The starting design is a 90-residue minibinder that lays the face of its β-sheet against phosphoribosylglycinamide formyltransferase, a purine biosynthesis enzyme, here from the Terrabacteria group. Every structure and every effect on binding described below is computed, not measured.

Target: MRQRQRIVVMVSGNGSNLQAILDACRSGSLHGEVAAVISNKSNVFALQRADAAGVPAVHVGLHPGEAREIYDARLADVVAGFAPDVIVLAGWMRLLTVSFLGWFPERVVNLHPALPGHFPGIDAIERAWDEATAGARGHSGVMIHLVPDAGVDDGPVLATASVEISIKGTFEEFASSMHQAEHRLLVDTLIKLCDQSPTELAADYRPDPSFEQHRPDHKEVSA

Starting design: MKKHKFDELVDKVIIQQSNGSDPQVFKAEDGEFTFYPDDDAEKITLYLIFKNPIKVKTVKVSKDATDEEIEEAIKEAVKKYEEEKKEEEE

Structure prediction before any mutation:
Amino acid sequence: MRQRQRIVVMVSGNGSNLQAILDACRSGSLHGEVAAVISNKSNVFALQRADAAGVPAVHVGLHPGEAREIYDARLADVVAGFAPDVIVLAGWMRLLTVSFLGWFPERVVNLHPALPGHFPGIDAIERAWDEATAGARGHSGVMIHLVPDAGVDDGPVLATASVEISIKGTFEEFASSMHQAEHRLLVDTLIKLCDQSPTELAADYRPDPSFEQHRPDHKEVSA
Amino acid sequence: MKKHKFDELVDKVIIQQSNGSDPQVFKAEDGEFTFYPDDDAEKITLYLIFKNPIKVKTVKVSKDATDEEIEEAIKEAVKKYEEEKKEEEE
């Protein structure tokens, strides 16, 4: 029997994506285990979810005045201690430097609630909704991608899911459909990673043709 | 303060205190680990990481636990790891 994939989940808040992973591991649909849940924030609900599941729940907090690289090295040491095969950023709200990422080449994956090339950074769901209500967009989506360096939401893509925006509904209904797509895509991607490396999965990724109609060209932007 | 020797099956120990202090990571290559509870911690969690196969066992103790109580709790966790390893080999 194959060894279960060891998953470390890094999270800053509620952890609904963490819960989807925990549920999939418990049901056996994902042949893996959450080896630890790491948070930069104390007393967040994600740590309670980990405790309830019997999974190590570890807080690694930033000290006042601590250099980012020093914090990231401390964080990497803790994460490495749990021997992850893959590290999932699922609601992790801090940028990571090479002082962390260099420990885990090709093993750090992020969930971003946008399609590749769209809405980097915060509030991606809200920004997609705003464009849709202005008549500029009918879809958004979710992606899982590698985090090879300190770039924001721009690493090799492992998987995507398209999400329709119905402006006849509410923002809350759209956000709920996005979160459901997040949960499903993340679990499905982790299932594939039981049999493929992240690099292999990225090489196999084929973009949905609908994404291409919104992709920026190499047009120059004159100041 | 007592130094605790690594059991031959334990690869790492990660210690977290209930007061939110930084986790401490100890590696088997260090040969031993030393533990000083903070005055305001009430409970201490030790995560024991085993190899071949990799597993984590959690030991929770009071800050007032004696070194002997801690060592016995570690020994119990090692025993459970050995039982699980044997069952998986069957």
């Amino acid at each position: 029997m194959r060894q279960r994939q060891r998953i470390v989940v890094m999270v800053s808040g509620n952890g609904s994506n963490l819960q989807a992973i925990l549920d999939a591991c418990r049901s056996g649909s994902l042949h893996g285990e959450v080896a630890a849940v790491i948070s930069n924030k104390s007393n967040v609900f994600a740590l309670q979810r980990a405790d309830a599941a019997g999974v190590p729940a570890v807080h690694v907090g930033l000290h006042p005045g601590e250099a980012r690289e020093i914090y990231d090295a401390r964080l990497a040491d803790v994460v490495a201690g749990f021997a992850p095969d893959v590290i999932v950023l699922a609601g992790w709200m801090r940028l990571l430097t090479v002082s962390f990422l260099g420990w885990f080449p090709e093993r750090v994956v992020n969930l971003h609630p946008a399609l590749p090339g769209h809405f980097p950074g915060i509030d991606a769901i809200e920004r997609a909704w705003d464009e849709a209500t202005a008549g500029a967009r009918g879809h958004s989506g979710v992606m899982i991608h590698l985090v090879p360096d300190a770039g924001v939401d721009d690493g090799p893509v492992l998987a995507t899911a398209s999400v329709e925006i119905s402006i006849k509904g509410t923002f809350e209904e759209f956000a709920s459909s996005m979160h459901q797509a997040e949960h499903r895509l993340l679990v499905d991607t982790l299932i594939k990673l039981c049999d493929q490396s992240p690099t292999e999965l990225a090489a196999d990724y084929r973009p949905d043709p609908s994404f291409e109609q919104h992709r920026p060209d190499h047009k120059e932007v004159s100041a | 303060m007592k130094k605790h020797k690594f059991d031959e099956l334990v690869d790492k120990v990660i210690i977290q205190q209930s007061n939110g202090s930084d986790p401490q990571v100890f590696k088997a290559e260090d040969g031993e680990f030393t533990f000083y509870p903070d005055d305001d911690a009430e409970k201490i969690t030790l995560y024991l990481i085993f190899k071949n196969p990799i597993k984590v066992k959690t030991v929770k103790v009071s800050k007032d636990a004696t070194d002997e109580e801690i060592e016995e709790a570690i020994k119990e966790a090692v025993k459970k790891y050995e039982e699980e390893k044997k069952e998986e080999e069957e």

The binder's Lys12, Ile14, Val25 and Lys27 meet a target helix carrying Asp77, Val78, Gly81 and Phe82. Its Gln16, Pro23 and Tyr47 reach the neighboring target strand around Val58. At one edge, binder Asp22 pairs with target His63 and Arg74, and at the other, binder Ile54 rests against target Arg6 and Ala83.

## Variant 1: a proline in the loop

Ile54Pro: a worse binder, by prediction. The isoleucine packs against target Arg6 and Ala83 and makes a backbone hydrogen bond to target Gln3. Proline stays against Arg6 and moves the hydrogen bond there, but its compact ring does not reach Ala83. That lost packing may be the cost in this setting, and the starting design stays ahead.

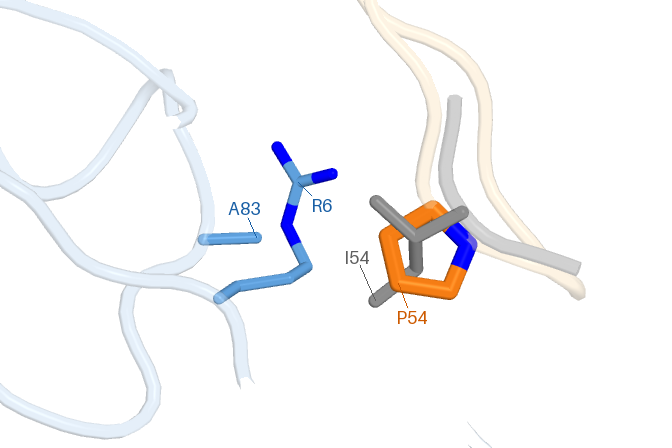
Ile54Pro beside target Arg6 and Ala83, with the old side chain in gray, the new one in orange and target residues in blue. Only one of the repeated predictions is pictured each time, with dashes for its possible hydrogen bonds; only those that persist from model to model count as bonds in the text.

## Variant 2: three sheet positions

Lys12Tyr with Gln24Glu and Thr45Ser likely disfavors complex formation, and strongly. Tyrosine lies against target Gly81 just as lysine does, and positions 24 and 45 have no steady target contact before or after. Binder Gln16 loses its packing on target Val58, but these small changes do not explain so large a drop.

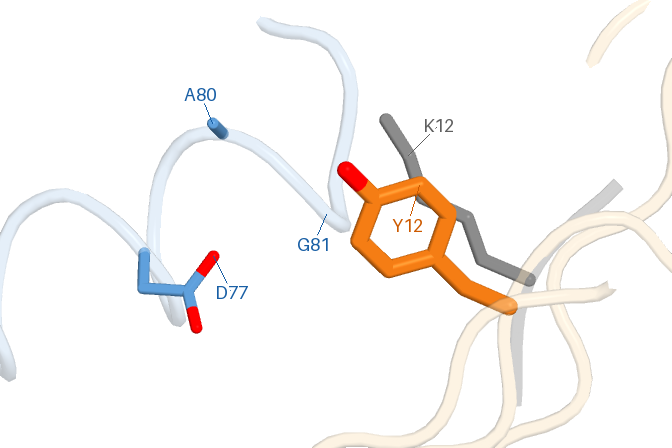
Lys12Tyr near target Asp77, Ala80 and Gly81.

## Variant 3: positions 12, 14 and 22

Binding after Lys12Pro, Ile14Leu and Asp22Glu is predicted to be far worse than that of the starting design. The variant has no reliable placement on the target, so its contacts cannot be read. Proline removes a backbone hydrogen bond donor from a strand, leucine reshapes the side chain covering target Gly81 and Phe82, and glutamate lengthens the one paired with target His63 and Arg74. Any of these could contribute.

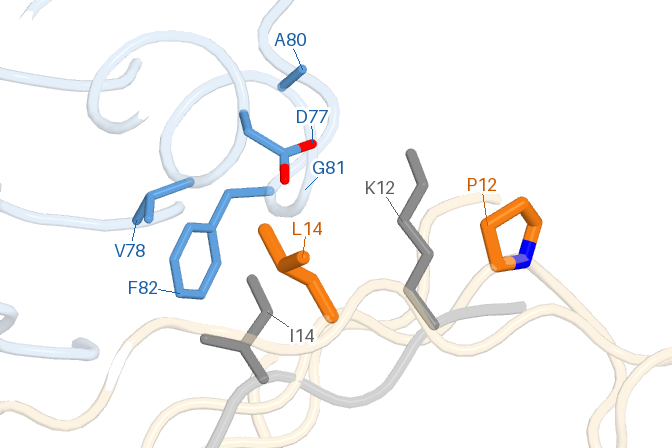
Ile14Leu and Lys12Pro laid onto the earlier design's pose, near target Asp77, Val78, Gly81 and Phe82.

## Variant 4: positions 46, 53 and 87

Against the target, the Leu46Ile, Pro53Leu and Glu87Lys form is expected to perform far worse than the starting design. Its position on the target is uncertain. Of the original residues, Pro53 only grazes target Gln3 and the others make no steady contact, so the interface offers no explanation. An effect on the binder's own shape is possible.

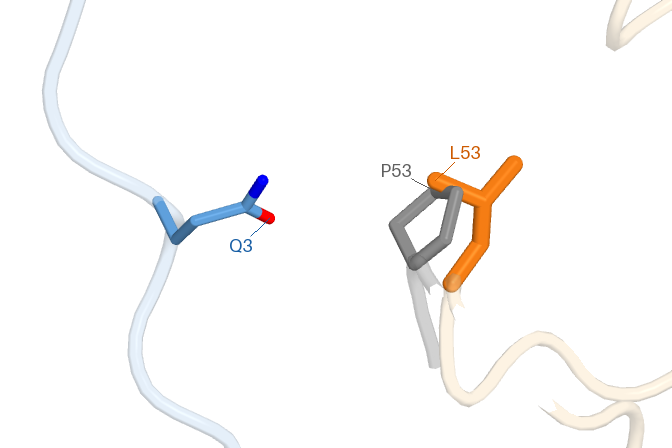
Pro53Leu near target Gln3.

## Variant 5: two prolines and a tyrosine

Together, Pro23Ile, Tyr47Val and Pro53Ser sharply reduce predicted affinity, and no dependable pose emerges. In the starting design, Pro23 sits against target Val58, Val60 and Val78, while Tyr47 covers target Pro56, Val58 and Phe82. Valine is much smaller than tyrosine, and replacing prolines can loosen loops. The fit to this hydrophobic patch may suffer in both ways.

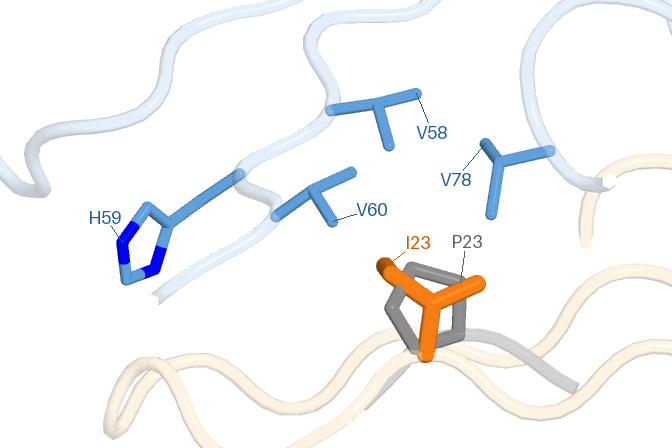
Pro23Ile near target Val58, His59, Val60 and Val78.

## Variant 6: positions 16, 22 and 55

For Gln16Ala, Asp22Tyr and Lys55His, the computed verdict on binding is strongly unfavorable. The binder again lacks a convincing placement. Alanine cannot make Gln16's side-chain hydrogen bond to the backbone of target His59, and tyrosine lacks the charge for Asp22's salt bridge to target Arg74. Lys55 only brushes target Arg6, so the first two mutations are likelier suspects, though neither is tested alone.

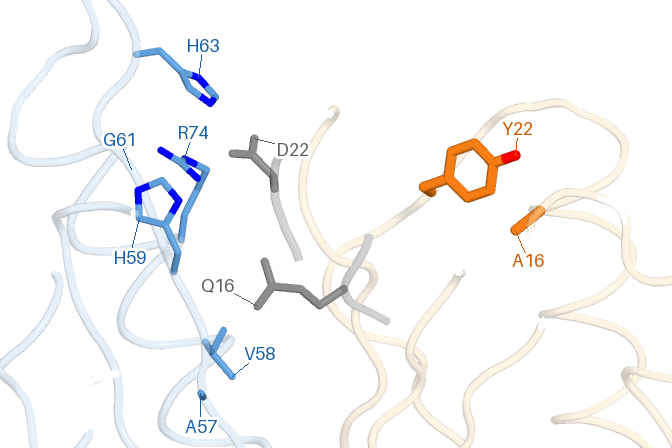
Gln16Ala and Asp22Tyr laid onto the earlier design's pose, near target Val58, His59, His63 and Arg74.

## Variant 7: positions 54 to 56

Ile54Pro, Lys55Arg and Val56Thr: a better binder, as modelled. Pro54 again packs on target Arg6 and bonds to it through the backbone. Threonine is about the size of Val56, which only skims the target, but its hydroxyl adds a hydrogen bond to Arg6. Less helpfully, Arg55 sits near the like charge of target Arg4, and binder Gln16 loses its bond to the target His59 backbone.

Since Ile54Pro alone is a setback, the gain seems to need one or both of its companions, plausibly the new hydroxyl. All three mutations carry forward as the best design so far.

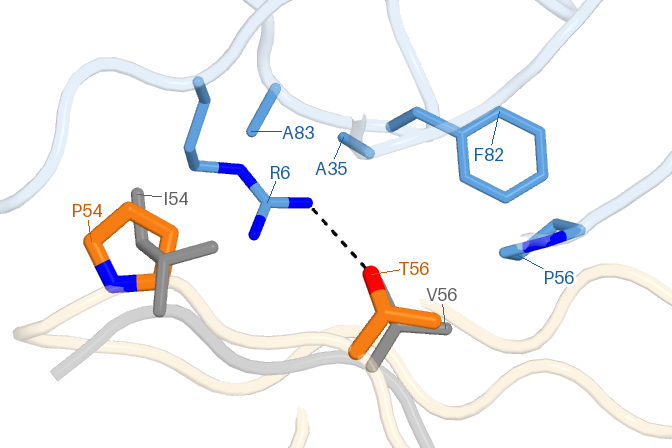
Ile54Pro and Val56Thr near target Arg6, Pro56, Phe82 and Ala83.

## Variant 8: positions 12, 22 and 88

Lys12Met with Asp22Leu and Glu88Gln likely disfavors complex formation. Methionine keeps the contact with target Gly81. Leu22 packs on target Gly61 and His63, but gives up the hydrogen bond to His63 and the salt bridge to target Arg74. Gln88 drops the salt bridge that Glu88 makes with target Arg4 in the best design so far.

Binder Gln16 and Tyr47 gain hydrogen bonds to the target's backbone, while binder Ile14 and Val25 lose contact with target Gly81 and Asp77, respectively. The new bonds apparently do not repay the lost charge pairs and helix packing.

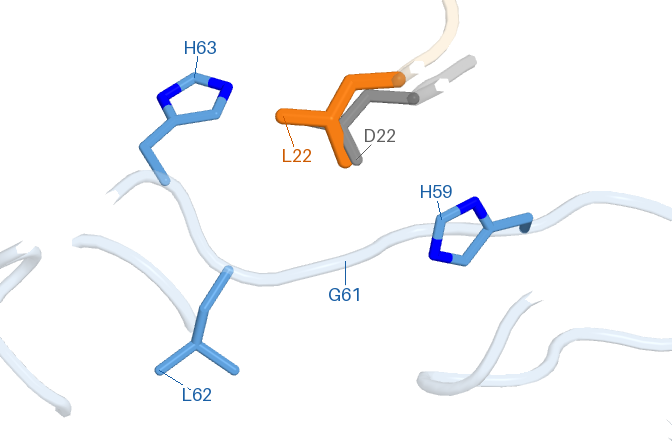
Asp22Leu near target His59, Gly61 and His63, with the old binder laid onto the new pose.

## Variant 9: positions 27, 54 and 55

Predicted binding after Lys27His, Pro54Lys and Arg55Trp is on par with that of the best design so far, which is kept. His27 makes only glancing contact with target Asp77, where lysine forms a salt bridge. Lys54 preserves both of proline's interactions with target Arg6, and Trp55 removes the positive charge near target Arg4. A loss at 27 and relief at 55 may cancel out.

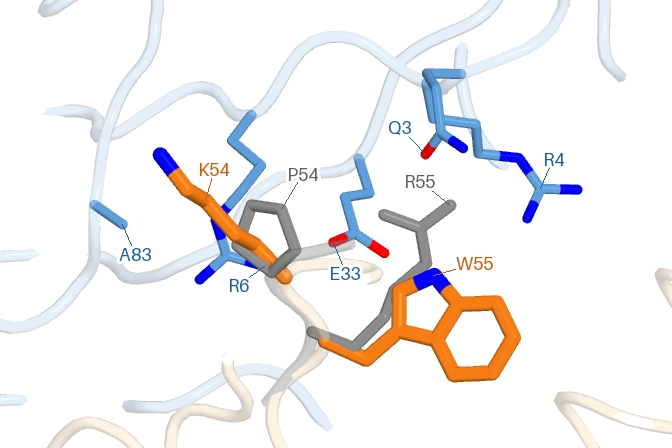
Pro54Lys and Arg55Trp near target Arg4, Arg6 and Glu33.

## Variant 10: positions 27, 47 and 56

The Lys27Glu, Tyr47Ile and Thr56Glu form is predicted to perform far worse against the target than the best design so far. Glu56 looks well placed, forming a salt bridge with target Arg6 and packing on target Ala35, Pro56 and Phe82. Ile47 keeps tyrosine's contacts with the last two.

Glu27, however, puts a negative charge beside target Asp77, and binder Ile14 and Val25 lose part of their helix packing. Repulsion is a reasonable suspect, though the three effects cannot be separated.

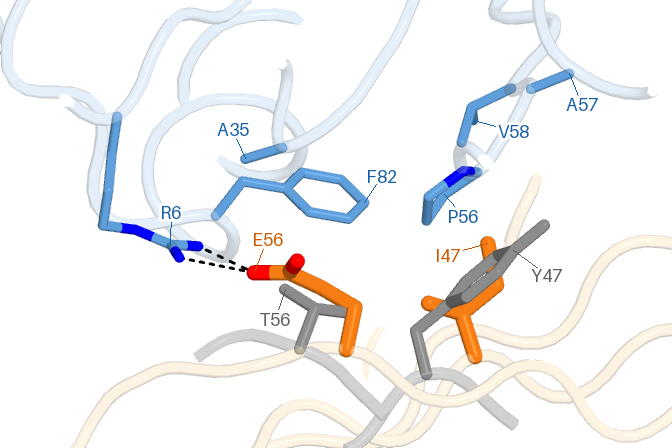
Thr56Glu and Tyr47Ile near target Arg6, Ala35, Pro56 and Phe82.

## Variant 11: positions 27, 54 and 88

The combination of Lys27Asn, Pro54Asn and Glu88Trp greatly reduces expected affinity. Asn27 hardly reaches target Asp77, Asn54 leaves target Arg6 for Ala83, and Trp88 has no steady partner in place of target Arg4. Binder Lys12 picks up a salt bridge to Asp77, but binder Asp22 loses its own to target Arg74, and Ile14 and Val25 again shed helix contacts. Disturbing both edges at once probably outweighs the gains.

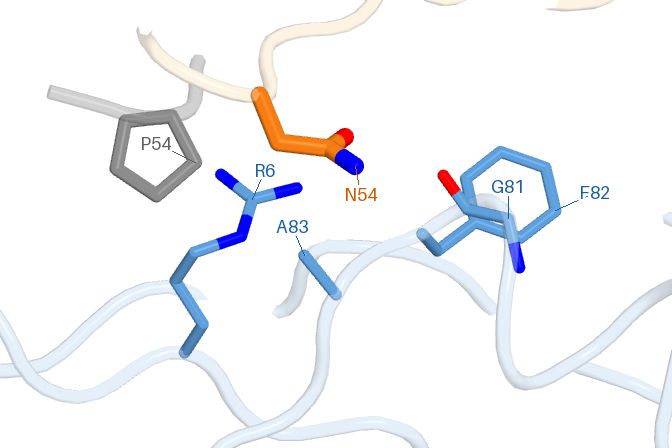
Pro54Asn near target Arg6, Phe82 and Ala83.

## Variant 12: histidine at 12

For Lys12His, the computed call on binding is favorable. Histidine packs on target Gly81, as lysine does, and binder Tyr47 regains its contact with target Val58. Glycine has no side chain, so it leaves a shallow spot on the helix where a compact ring may sit well. The tyrosine and methionine variants also touch Gly81 and fare worse, albeit with other mutations, so that contact alone does not explain the gain. His12 joins the best design so far.

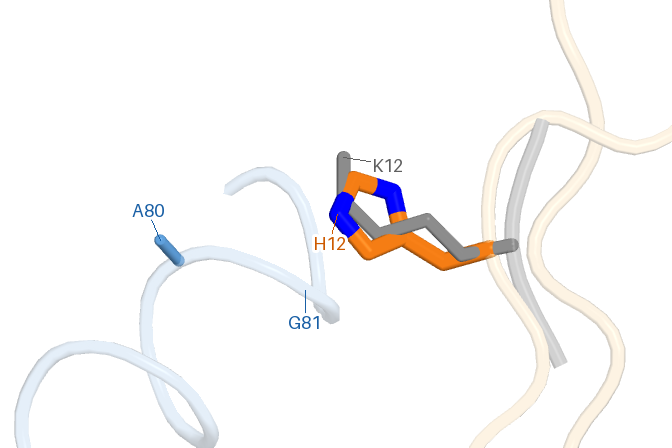
Lys12His beside target Ala80 and Gly81.

## Variant 13: threonine at 14

Ile14Thr: a far worse binder, by prediction. Isoleucine spans target Gly81 and Phe82, while threonine reaches only Phe82. Binder Asp22 also loses its packing on target His63. Both side chains are β-branched and suit a strand, so the likely problem is a smaller, more polar group on a hydrophobic surface.

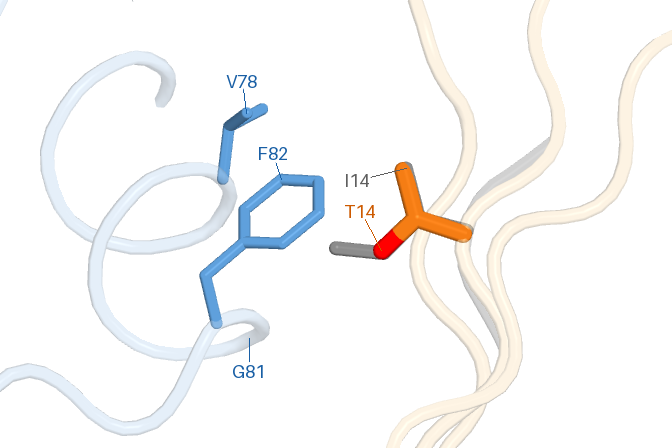
Ile14Thr near target Val78, Gly81 and Phe82.

## Variant 14: leucine at 27

Lys27Leu likely disfavors complex formation by a wide margin. The salt bridge to target Asp77 disappears, and leucine finds no steady contact to replace it. Binder Val25 comes away from target Asp77 and Val78, a loss that a new bond from binder His12 to the target Gly81 backbone does not appear to offset. Lysine seems to help seat this strand on the helix, although the His27 variant shows that some combinations manage without it.

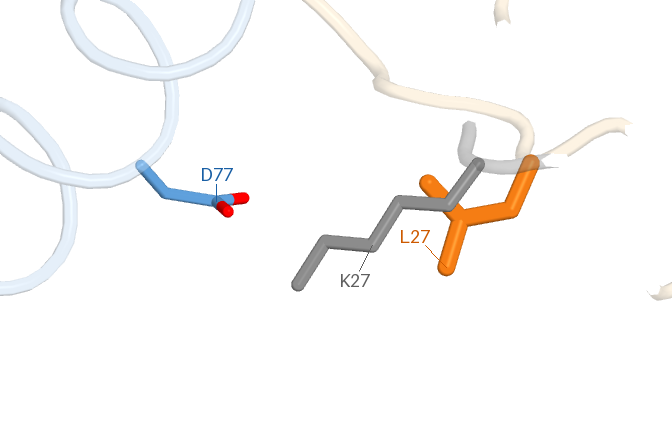
Lys27Leu beside target Asp77.

## Variant 15: positions 14, 27 and 90

Binding after Ile14Lys, Lys27Tyr and Glu90Asp is expected to be far worse than that of the best design so far, and the pose is too uncertain to interpret. Position 90 has no steady contact to lose. The other mutations bring a charge to the spot facing target Gly81 and Phe82 and remove the one facing target Asp77. Both positions are sensitive when changed alone, so either could be responsible.

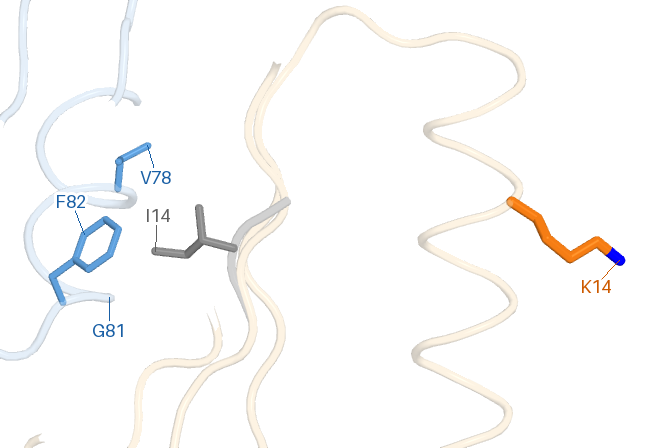
Ile14Lys laid onto the earlier design's pose, near target Val78, Gly81 and Phe82.

## Variant 16: positions 30, 43 and 52

With Asp30Glu, Lys43Ile and Asn52Asp, the binder is predicted to perform on a par with the best design so far. None of these positions holds a steady target contact before or after, which fits the neutral result. The mutations are not kept.

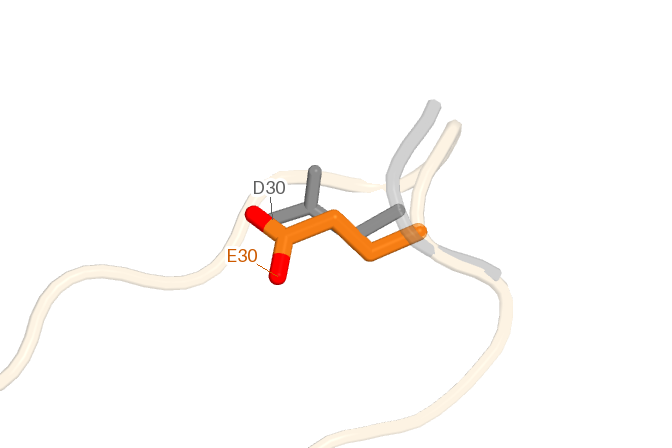
Asp30Glu, with no target residue close enough to be drawn.

## Variant 17: valine at 54

The Pro54Val substitution is about neutral for predicted affinity. Valine still packs on target Arg6, while its backbone hydrogen bond goes to target Gln3, as the original isoleucine's does. The identity of that partner therefore seems to matter little here. Proline stays.

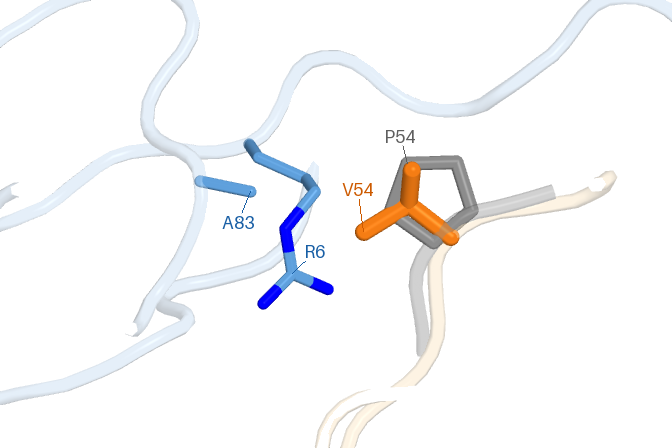
Pro54Val near target Arg6 and Ala83.

## Variant 18: alanine at 25

For Val25Ala, the computed effect on binding is unfavorable. Valine packs on target Asp77 and Val78, whereas alanine only grazes Asp77. Binder Pro23 gains a contact with target Val60, but that apparently cannot make up for the two methyl groups removed from against the helix.

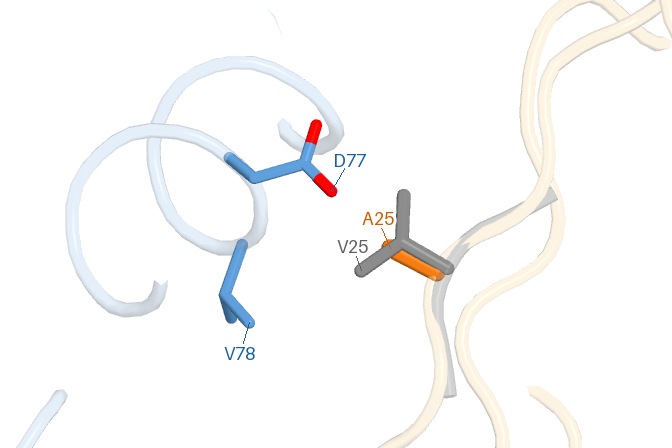
Val25Ala beside target Asp77 and Val78.

## What this target wants

The best design overall is variant 12, which carries Lys12His, Ile54Pro, Lys55Arg and Val56Thr. It has a confidently modelled interface and is predicted to bind better than the starting design.

Final design: MKKHKFDELVDHVIIQQSNGSDPQVFKAEDGEFTFYPDDDAEKITLYLIFKNPPRTKTVKVSKDATDEEIEEAIKEAVKKYEEEKKEEEE

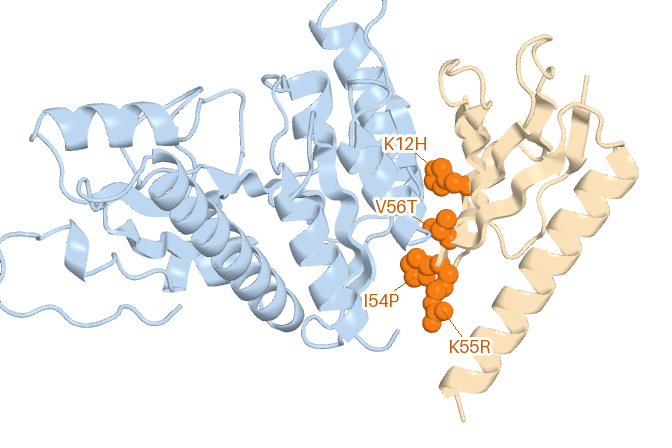
The final complex, with the target in pale blue, the binder in pale orange and the side chains that differ from the start as orange spheres.

The predictions favor close hydrophobic packing on the target helix. Binder Ile14 covers target Gly81 and Phe82, and binder Val25 covers target Asp77 and Val78, and shrinking either is costly. At binder position 12, histidine is preferred to lysine over Gly81. Binder Pro23, Tyr47 and Ile49 complete the patch across target Pro56, Val58, Val78, Gly81 and Phe82, though none is tested alone.

Around that patch, the predictions favor complementary polar groups. The clearest case is binder Lys27 opposite target Asp77. With less direct evidence, they also favor binder Asp22 against target His63 and Arg74, Gln16 bonding to the target strand's backbone, and Thr56 bonding to target Arg6. Binder position 54 is more forgiving, with proline and valine both packing acceptably on Arg6.

The changes to avoid are a small polar or charged side chain at binder position 14, a trimmed one at 25, and a hydrophobic or acidic one at 27. Extra hydrogen bonds or salt bridges elsewhere do not rescue the predicted binding of variants whose packing on the helix slips.